Fitting a nanobody to tubulin-specific chaperone A

A helical surface that mixes charged, polar and oily side chains poses an awkward chemical problem. A binder has to cover the oily parts while giving each polar group it buries a substitute for the water it displaces. The site on tubulin-specific chaperone A from Teratosphaeriaceae was such a surface, and the binder was a nanobody. All structures and effects on binding described here were inferred by computation, and none was observed in an experiment.

The target sequence was: MLRPPSSTPRTQGLRPLVHRIVKAKEMAPGKQSKVHALIAKAKARFAAKKRENNLAQQATDLIFVAHSINDQIQKAIVEAQNLVVSARDNPHPTDPPPRDPLFSPPKDAPLAGSERRRLAYNAVVDRYRSVQDNMRVLQERVTSFQEDVKKLKAVHVPAKKMRKVDHDVEALENACGNMDVAMLKLAAEIGEAKRAAT

The starting nanobody was: QVQLVESGGGLVQPGGSLRLSCAASGFTSDDYNMGWYRQAPGKQRELVARFSKYTKNLYADSVKGRFTISGDNAKNTVYLQMNSLKPEDTAVYYCNAVELGRGGFFSYRSYWGQGTQVTVSS

Predicted structure:
Amino acid sequence: MLRPPSSTPRTQGLRPLVHRIVKAKEMAPGKQSKVHALIAKAKARFAAKKRENNLAQQATDLIFVAHSINDQIQKAIVEAQNLVVSARDNPHPTDPPPRDPLFSPPKDAPLAGSERRRLAYNAVVDRYRSVQDNMRVLQERVTSFQEDVKKLKAVHVPAKKMRKVDHDVEALENACGNMDVAMLKLAAEIGEAKRAAT
Amino acid sequence: QVQLVESGGGLVQPGGSLRLSCAASGFTSDDYNMGWYRQAPGKQRELVARFSKYTKNLYADSVKGRFTISGDNAKNTVYLQMNSLKPEDTAVYYCNAVELGRGGFFSYRSYWGQGTQVTVSS
């Protein structure tokens, strides 16, 4: 998982309540119970703030990963398109002369042009499979993130924070949709490249 | 050894401009992506911009329209052009590179520069 190098622990939010706790110890039992309720409420708010910060970091990481996966998809599309162009521009790549069956080729002889095209095609297919695996992992993490967003909304988060979270959810959904569309294009380009390189 | 060398930070008045550069060396392939993060005092480090060779660049909402990321693949260098600078842009700016691994999992290595200070004040 990609992360910036640091984060700051959060311990704020309890200081005003500590002042109230000291005064409450000199009060009737009913007022002490009210102060304990305030302490519990402050602790809940502090925990919710910590979860908001964790969600913001998760969203940033997921958006970056989605951007990186899209870049990989586009790289694979370009690689597949280059194979098609190369095959169209040079349909009969130069191969080594036929070998005498009694002779071993040199150990480091260059690959035949047709074999180089096949290896390049296989590399595109390998990238496609890697992208599929990365998209599967990303979807699992996005689902987990969406569940965490639901939990945060259930505890009544301030409206400003909810707009940021909603924006991040929308950005992730759009990125996932864009990846799905790009994968359809990549599959078509791989099909074209297969016919060209094999 | 992978190294990221940042330059271009400094002091500038509000409304001014700066251009940050980050030169990468030591990568064994071109399967890496570069970008910029920043960290203001008392705040978490945040993404600013990410350069893409094949898709649209990514920008934080707070900098869209004012900052432009670009790259020179021949020099393994990315640039961050920062225009219309505001006091809120004051931070240490870090170059980041992520080298994507092979396989079916998020297998990557992340590298960070030393940071360059950008200060926007009268």
């Amino acid at each position: 998982m990609l992360r910036p190098p640091s984060s700051t622990p959060r311990t704020q939010g309890l200081r005003p309540l500590v002042h109230r706790i000291v005064k409450a110890k000199e009060m009737a039992p009913g007022k002490q119970s009210k102060v304990h309720a305030l302490i519990a409420k402050a602790k809940a708010r502090f925990a919710a703030k910590k979860r908001e910060n964790n969600l913001a970091q998760q969203a940033t990481d997921l958006i970056f990963v989605a951007h990186s996966i899209n870049d990989q998809i586009q790289k694979a599309i370009v690689e597949a398109q280059n194979l098609v162009v190369s095959a169209r521009d040079n349909p009969h790549p130069t191969d080594p002369p036929p070998r005498d069956p009694l002779f071993s080729p040199p150990k480091d002889a260059p690959l035949a042009g047709s074999e180089r095209r096949r290896l390049a095609y296989n590399a595109v297919v390998d990238r496609y499979r890697s992208v599929q695996d990365n998209m599967r992992v990303l979807q699992e993490r996005v689902t987990s993130f969406q569940e965490d967003v639901k939990k945060l909304k259930a505890v009544h988060v301030p409206a400003k924070k909810m707009r940021k979270v909603d924006h991040d959810v929308e950005a992730l959904e759009n990125a996932c949709g864009n990846m799905d569309v790009a994968m359809l294009k990549l599959a078509a380009e791989i099909g074209e490249a297969k016919r060209a390189a094999t | 050894q992978v190294q990221l060398v940042e330059s271009g930070g400094g002091l500038v008045q509000p409304g001014g401009s700066l251009r940050l550069s980050c030169a990468a060396s030591g990568f064994t392939s071109d399967d890496y992506n570069m970008g910029w993060y920043r960290q203001a005092p008392g705040k978490q480090r945040e993404l600013v911009a990410r350069f893409s060779k094949y898709t649209k660049n990514l920008y934080a909402d707070s900098v869209k329209g004012r900052f432009t990321i670009s790259g020179d693949n021949a020099k393994n260098t990315v640039y961050l052009q920062m225009n219309s600078l505001k006091p809120e842009d004051t931070a240490v700016y870090y170059c980041n590179a992520v080298e994507l691994g092979r396989g079916g999992f998020f297998s990557y290595r992340s590298y960070w520069g030393q940071g360059t200070q950008v200060t926007v004040s009268s």

Residues are numbered sequentially along each chain, without an antibody numbering scheme. In the starting model, the nanobody's CDR1 and CDR2 loops gathered around the target's Asp71 and Lys75, while CDR3 reached its Phe64, Asn134 and Val137. Each design was built on the current lead, initially this starting sequence, and compared with it.

The first design was D31G/F51Y/Y54F. The binder's Asp31 had formed salt bridges with target Lys75 and Arg127, and its Phe51 had grazed target His67. Its Tyr54 had rested against target Asp71, Gln74 and Lys75, with a backbone hydrogen bond to Asp71. The combination was predicted to destabilize the complex greatly. No reliable binding arrangement emerged. Losing the aspartate's charge was a plausible cause, though the substitutions were not tested separately.

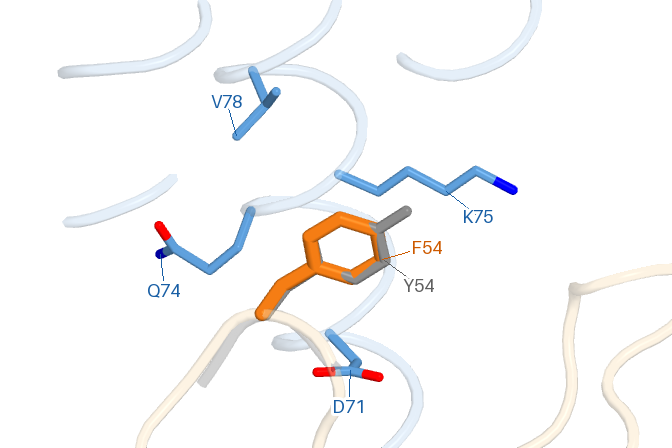
Y54F is shown with the old side chain in gray, the new one in orange, and target Asp71, Gln74, Lys75 and Val78 in blue. The close-ups each come from a single predicted structure, whose polar contacts are dashed; some don't hold up in repeat predictions, and the text doesn't count them.

G103K/F105S/F106L altered CDR3, where Gly103 had no steady partner. Binder Phe105 had brushed target Asn134 and Val137, and Phe106 had packed against both. These substitutions were predicted to stabilize the complex, and the design became the current lead. Leu106 made a backbone hydrogen bond to target Arg141, while Lys103 and Ser105 made only glancing contacts. Elsewhere, binder Tyr37 and Leu47 settled onto target Phe64, and binder Thr55 gained a hydrogen bond to target Asp71. The gain may therefore have come from better seating of the whole nanobody.

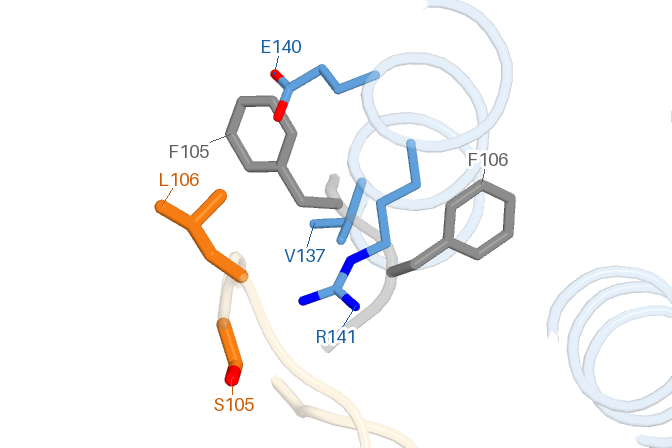
F106L and F105S appear beside target Val137, Glu140 and Arg141, with the old binder laid onto the new pose.

S107E replaced a CDR3 serine that had lightly touched target Val137. It was predicted to destabilize the complex. The glutamate found no lasting partner, and binder Leu47 left target Phe64, although new contacts formed elsewhere with that ring and with target Ser130. An unpaired charge near the interface may have been the cost.

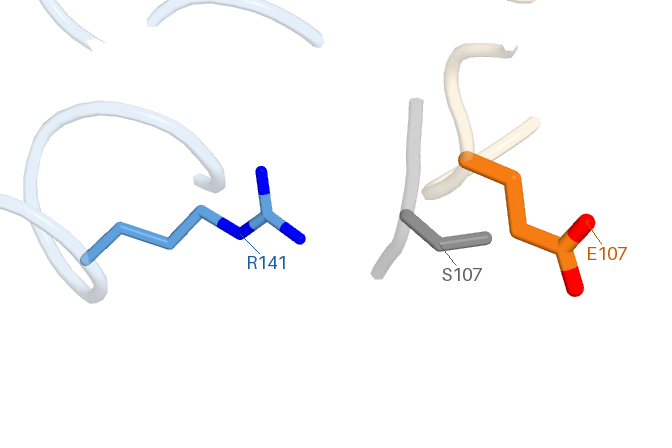
S107E is shown with target Arg141.

Next came L106P, at the CDR3 leucine whose backbone bonded to target Arg141. Predicted stability stayed about the same, and the current lead was kept. The proline packed against target Asp133 and Val137, and binder Lys103 reached target Arg129. These contacts perhaps offset the loss of the hydrogen bond and of binder Leu47's contact with target Phe64.

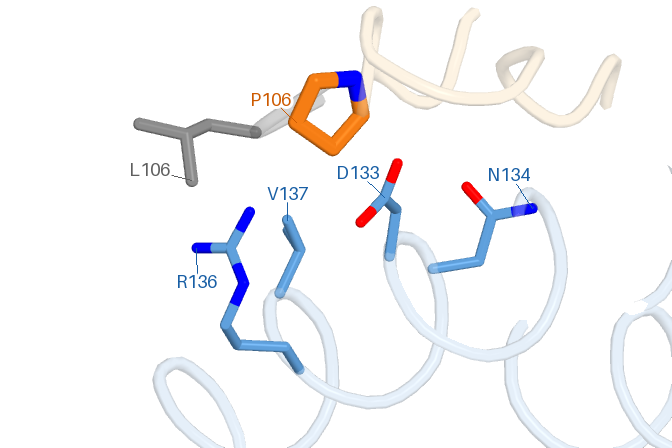
L106P appears among target Asp133, Asn134, Arg136 and Val137, with the old binder laid onto the new pose.

S52V/Y54F/G101S spanned CDR2 and CDR3. Binder Ser52 had skimmed target Asp71, Tyr54 had lain across target Asp71, Gln74 and Lys75, and Gly101 had made a backbone hydrogen bond to target Asn134. A large destabilization was predicted, with no dependable pose to inspect. A branched valine beside a carboxylate, a missing tyrosine hydroxyl or a less flexible loop could each have contributed.

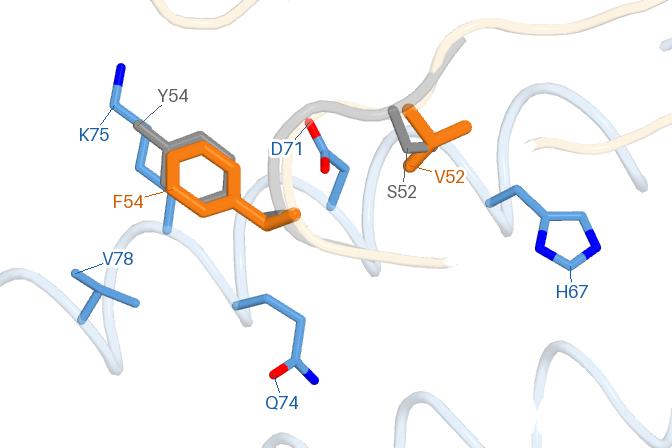
Y54F and S52V are shown with target His67, Asp71, Gln74, Lys75 and Val78.

N33T changed a CDR1 asparagine that had hydrogen-bonded to target Asp71 and packed against target Ser68. This single substitution was predicted to destabilize the complex severely, and the nanobody could not be placed with confidence. Threonine is polar too, but it is shorter and branched, so it probably could not reproduce the amide's reach.

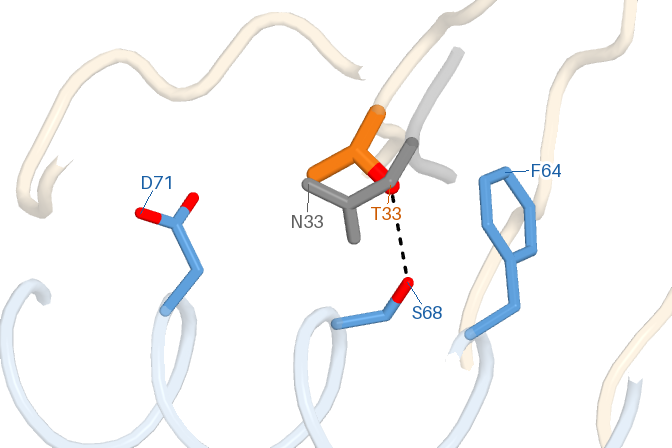
N33T is shown beside target Phe64, Ser68 and Asp71.

G35S added a side chain at a CDR1 glycine that had only grazed target Phe64. The complex was predicted to be far less stable, and no convincing pose remained. So faint a contact explained little, though there may have been no room for a side chain.

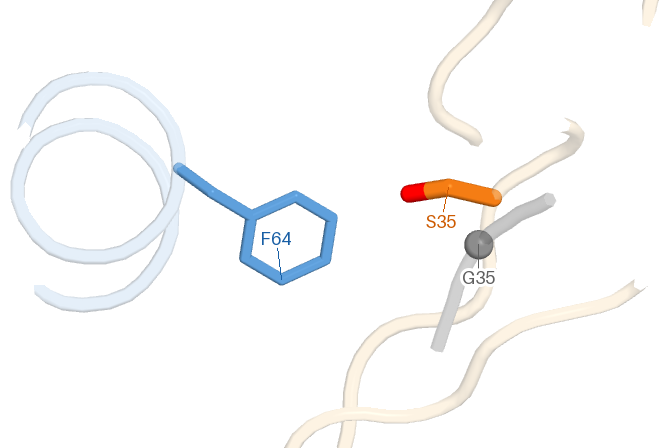
G35S is shown with target Phe64.

In Y108R, arginine replaced a CDR3 tyrosine that had rested on target Val65. The exchange was predicted to destabilize the complex. Arg108 formed a salt bridge with target Asp61 and packed against target Phe64. However, hydrogen bonds around CDR2 were reshuffled, and binder Leu47 and Leu100 lost contact with target Phe64 and Gln72, respectively. The new ion pair apparently did not repay the disturbance.

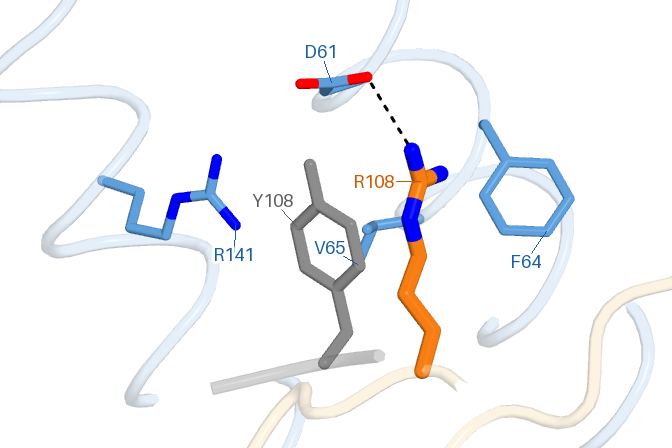
Y108R appears with target Asp61, Phe64, Val65 and Arg141.

D30Q/N33K/Y54V changed binder Asp30, which had paired with target Lys75, along with Asn33 and Tyr54, both hydrogen-bonded to target Asp71. The set was predicted to destabilize the complex sharply and gave no trustworthy pose. It removed a charge, the asparagine at position 33 and an aromatic surface together, so the blame could not be divided.

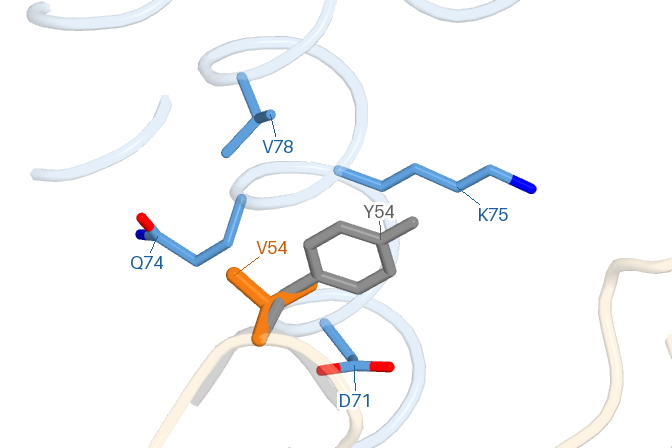
Y54V is shown with target Asp71, Gln74, Lys75 and Val78, with the variant laid onto the earlier design's pose.

Y54V/L100P/G101S again replaced the tyrosine lying over target Asp71, Gln74 and Lys75. In CDR3, Leu100 had packed against target Ser68, Ile69 and Gln72, and Gly101 had bonded to target Asn134. The prediction was a much less stable complex, without a well-defined arrangement. Lost packing and an altered loop shape were both reasonable suspects.

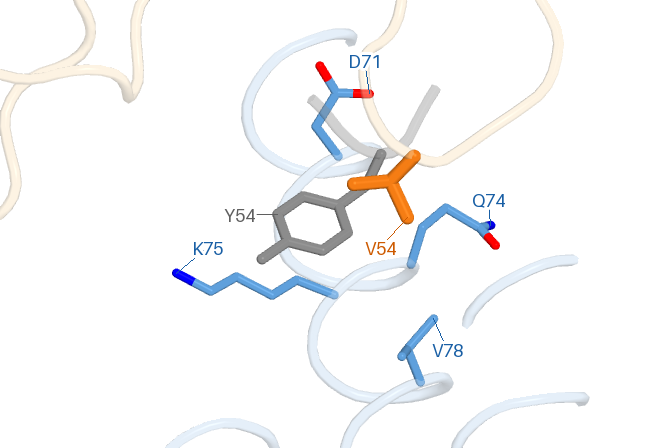
Y54V appears beside target Asp71, Gln74, Lys75 and Val78.

N33L returned to the binder asparagine that touched target Ser68 and Asp71. It was predicted to destabilize the complex greatly, leaving no credible pose. Leucine is roughly the shape of asparagine, but its side chain cannot form hydrogen bonds. Taken with threonine, this suggested that the position needed both the polarity and the geometry of the amide.

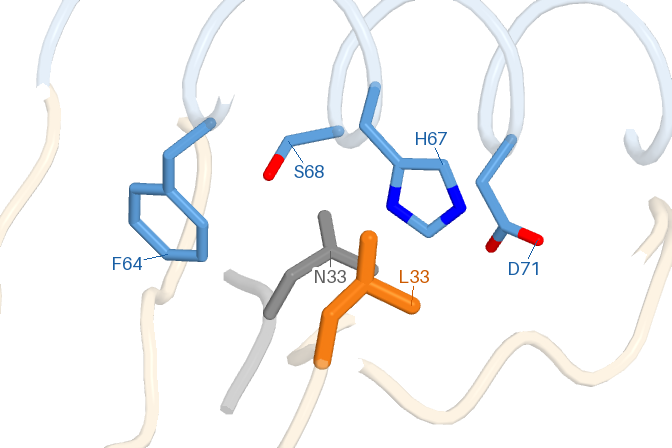
N33L is shown among target Phe64, His67, Ser68 and Asp71.

S52N/Y54K/N96I altered binder Ser52 and Tyr54, both beside target Asp71, and binder Asn96, which had brushed target Phe64. Together they were predicted to destabilize the complex. Asn52 bonded to Asp71 and Ile96 packed against Phe64, but Lys54 had no steady partner. The nanobody shifted, gaining framework contacts while losing Asp30's salt bridge to target Lys75 and Thr55's bonds to target Asp71. Those losses probably outweighed the gains.

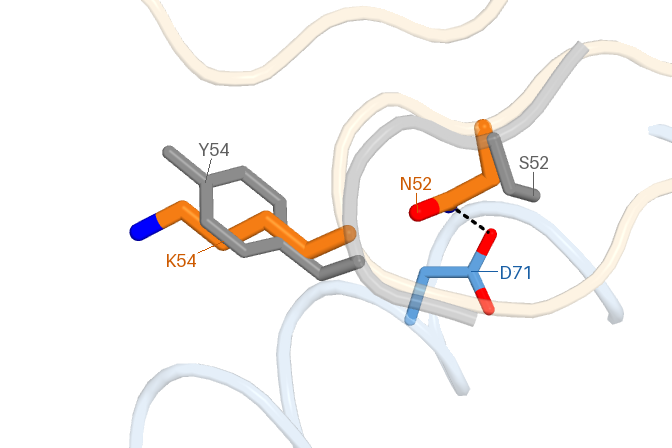
Y54K and S52N appear with target Asp71, with the old binder laid onto the new pose.

D30N neutralized the CDR1 aspartate paired with target Lys75. It was predicted to destabilize the complex. The asparagine scarcely reached the lysine, and since the old and new side chains are so similar in size, the result pointed to the value of the charge itself.

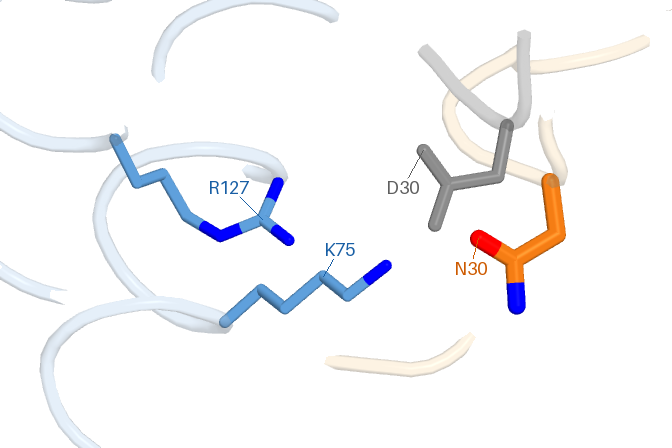
D30N is shown with target Lys75 and Arg127.

S110R lengthened a CDR3 residue that had made no consistent target contact. The substitution was predicted to stabilize the complex and was carried into the current lead. Arg110 lay against target Asp61, forming a salt bridge with its side chain and a hydrogen bond to its backbone, while binder Arg50 gained a bond to target Ser68. Unlike Y108R, this reached Asp61 without giving up an existing contact, which may explain the difference.

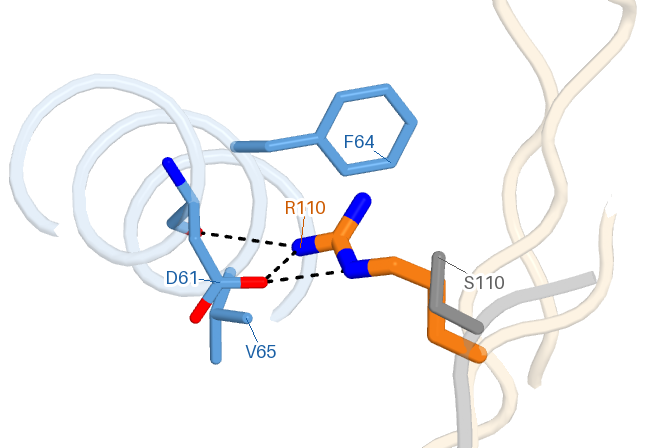
S110R appears beside target Asp61, Phe64 and Val65.

M34Y replaced a CDR1 methionine in marginal contact with target Phe64. It was predicted to destabilize the complex heavily, and no reliable pose was found. This position usually points into a nanobody's core, so a rigid ring may have disturbed the support for neighbouring Asn33.

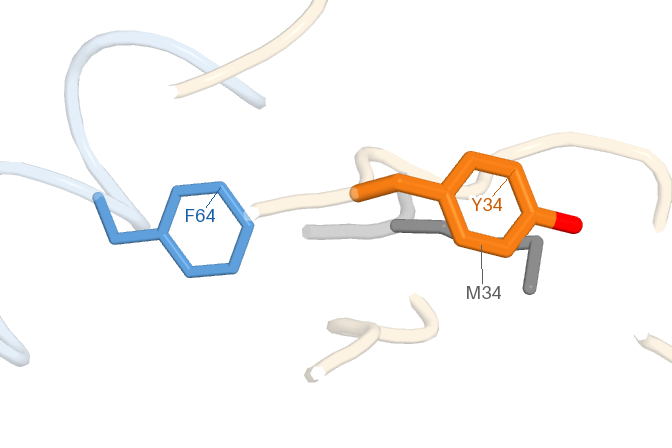
M34Y is shown with target Phe64.

R50Q shortened a CDR2 arginine that had packed against target Phe64, His67 and Ser68, bonding to the serine and to the backbone of the other two. The change was predicted to stabilize the complex, and this design became the current lead. Glutamine kept the Phe64 contacts and the Ser68 bond. Binder Tyr37 gained a hydrogen bond to target Asp61, and binder Leu47 and Val98 met target Thr60 and Val65, respectively. In exchange, binder Arg110 lost its salt bridge, Asn33 its bond to target Ser68, and Tyr54 its contact with target Val78. A smaller, neutral side chain may have let the framework sit closer.

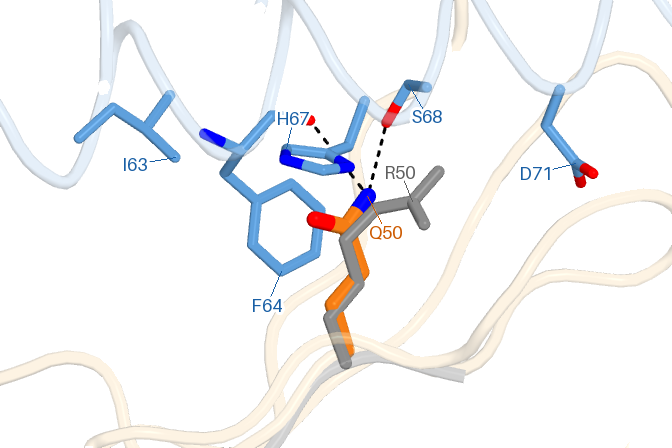
R50Q appears among target Ile63, Phe64, His67, Ser68 and Asp71.

The best design overall thus carried R50Q/G103K/F105S/F106L/S110R. Its complex was predicted to be far more stable than the starting one, with a confidently modelled interface.

Its sequence was: QVQLVESGGGLVQPGGSLRLSCAASGFTSDDYNMGWYRQAPGKQRELVAQFSKYTKNLYADSVKGRFTISGDNAKNTVYLQMNSLKPEDTAVYYCNAVELGRKGSLSYRRYWGQGTQVTVSS

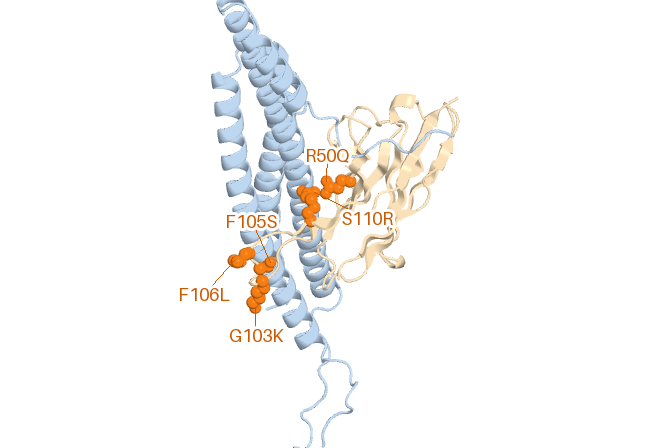
The final complex is shown with the target in pale blue, the binder in pale orange, and side chains that differ from the start as orange spheres.

For this target, the predictions favored acidic residues at binder positions 30 and 31, facing target Lys75 and Arg127, and an asparagine at 33 bonded to target Asp71. Binder Tyr54 and Thr55 completed that polar cluster, although the tyrosine was only ever replaced alongside other residues. Around target Phe64 and Val65, the favored design offered aromatic and aliphatic packing from Tyr37, Leu47, Val98 and Tyr108, with Leu100 farther along the helix. The predictions also favored glutamine over arginine at 50, an arginine at 110 reaching target Asp61, and Lys103, Ser105 and Leu106 as a group. They argued against added bulk at binder positions 34 and 35, an unpaired acid at 107, and new contacts bought at the expense of the network around target Asp71 and Lys75.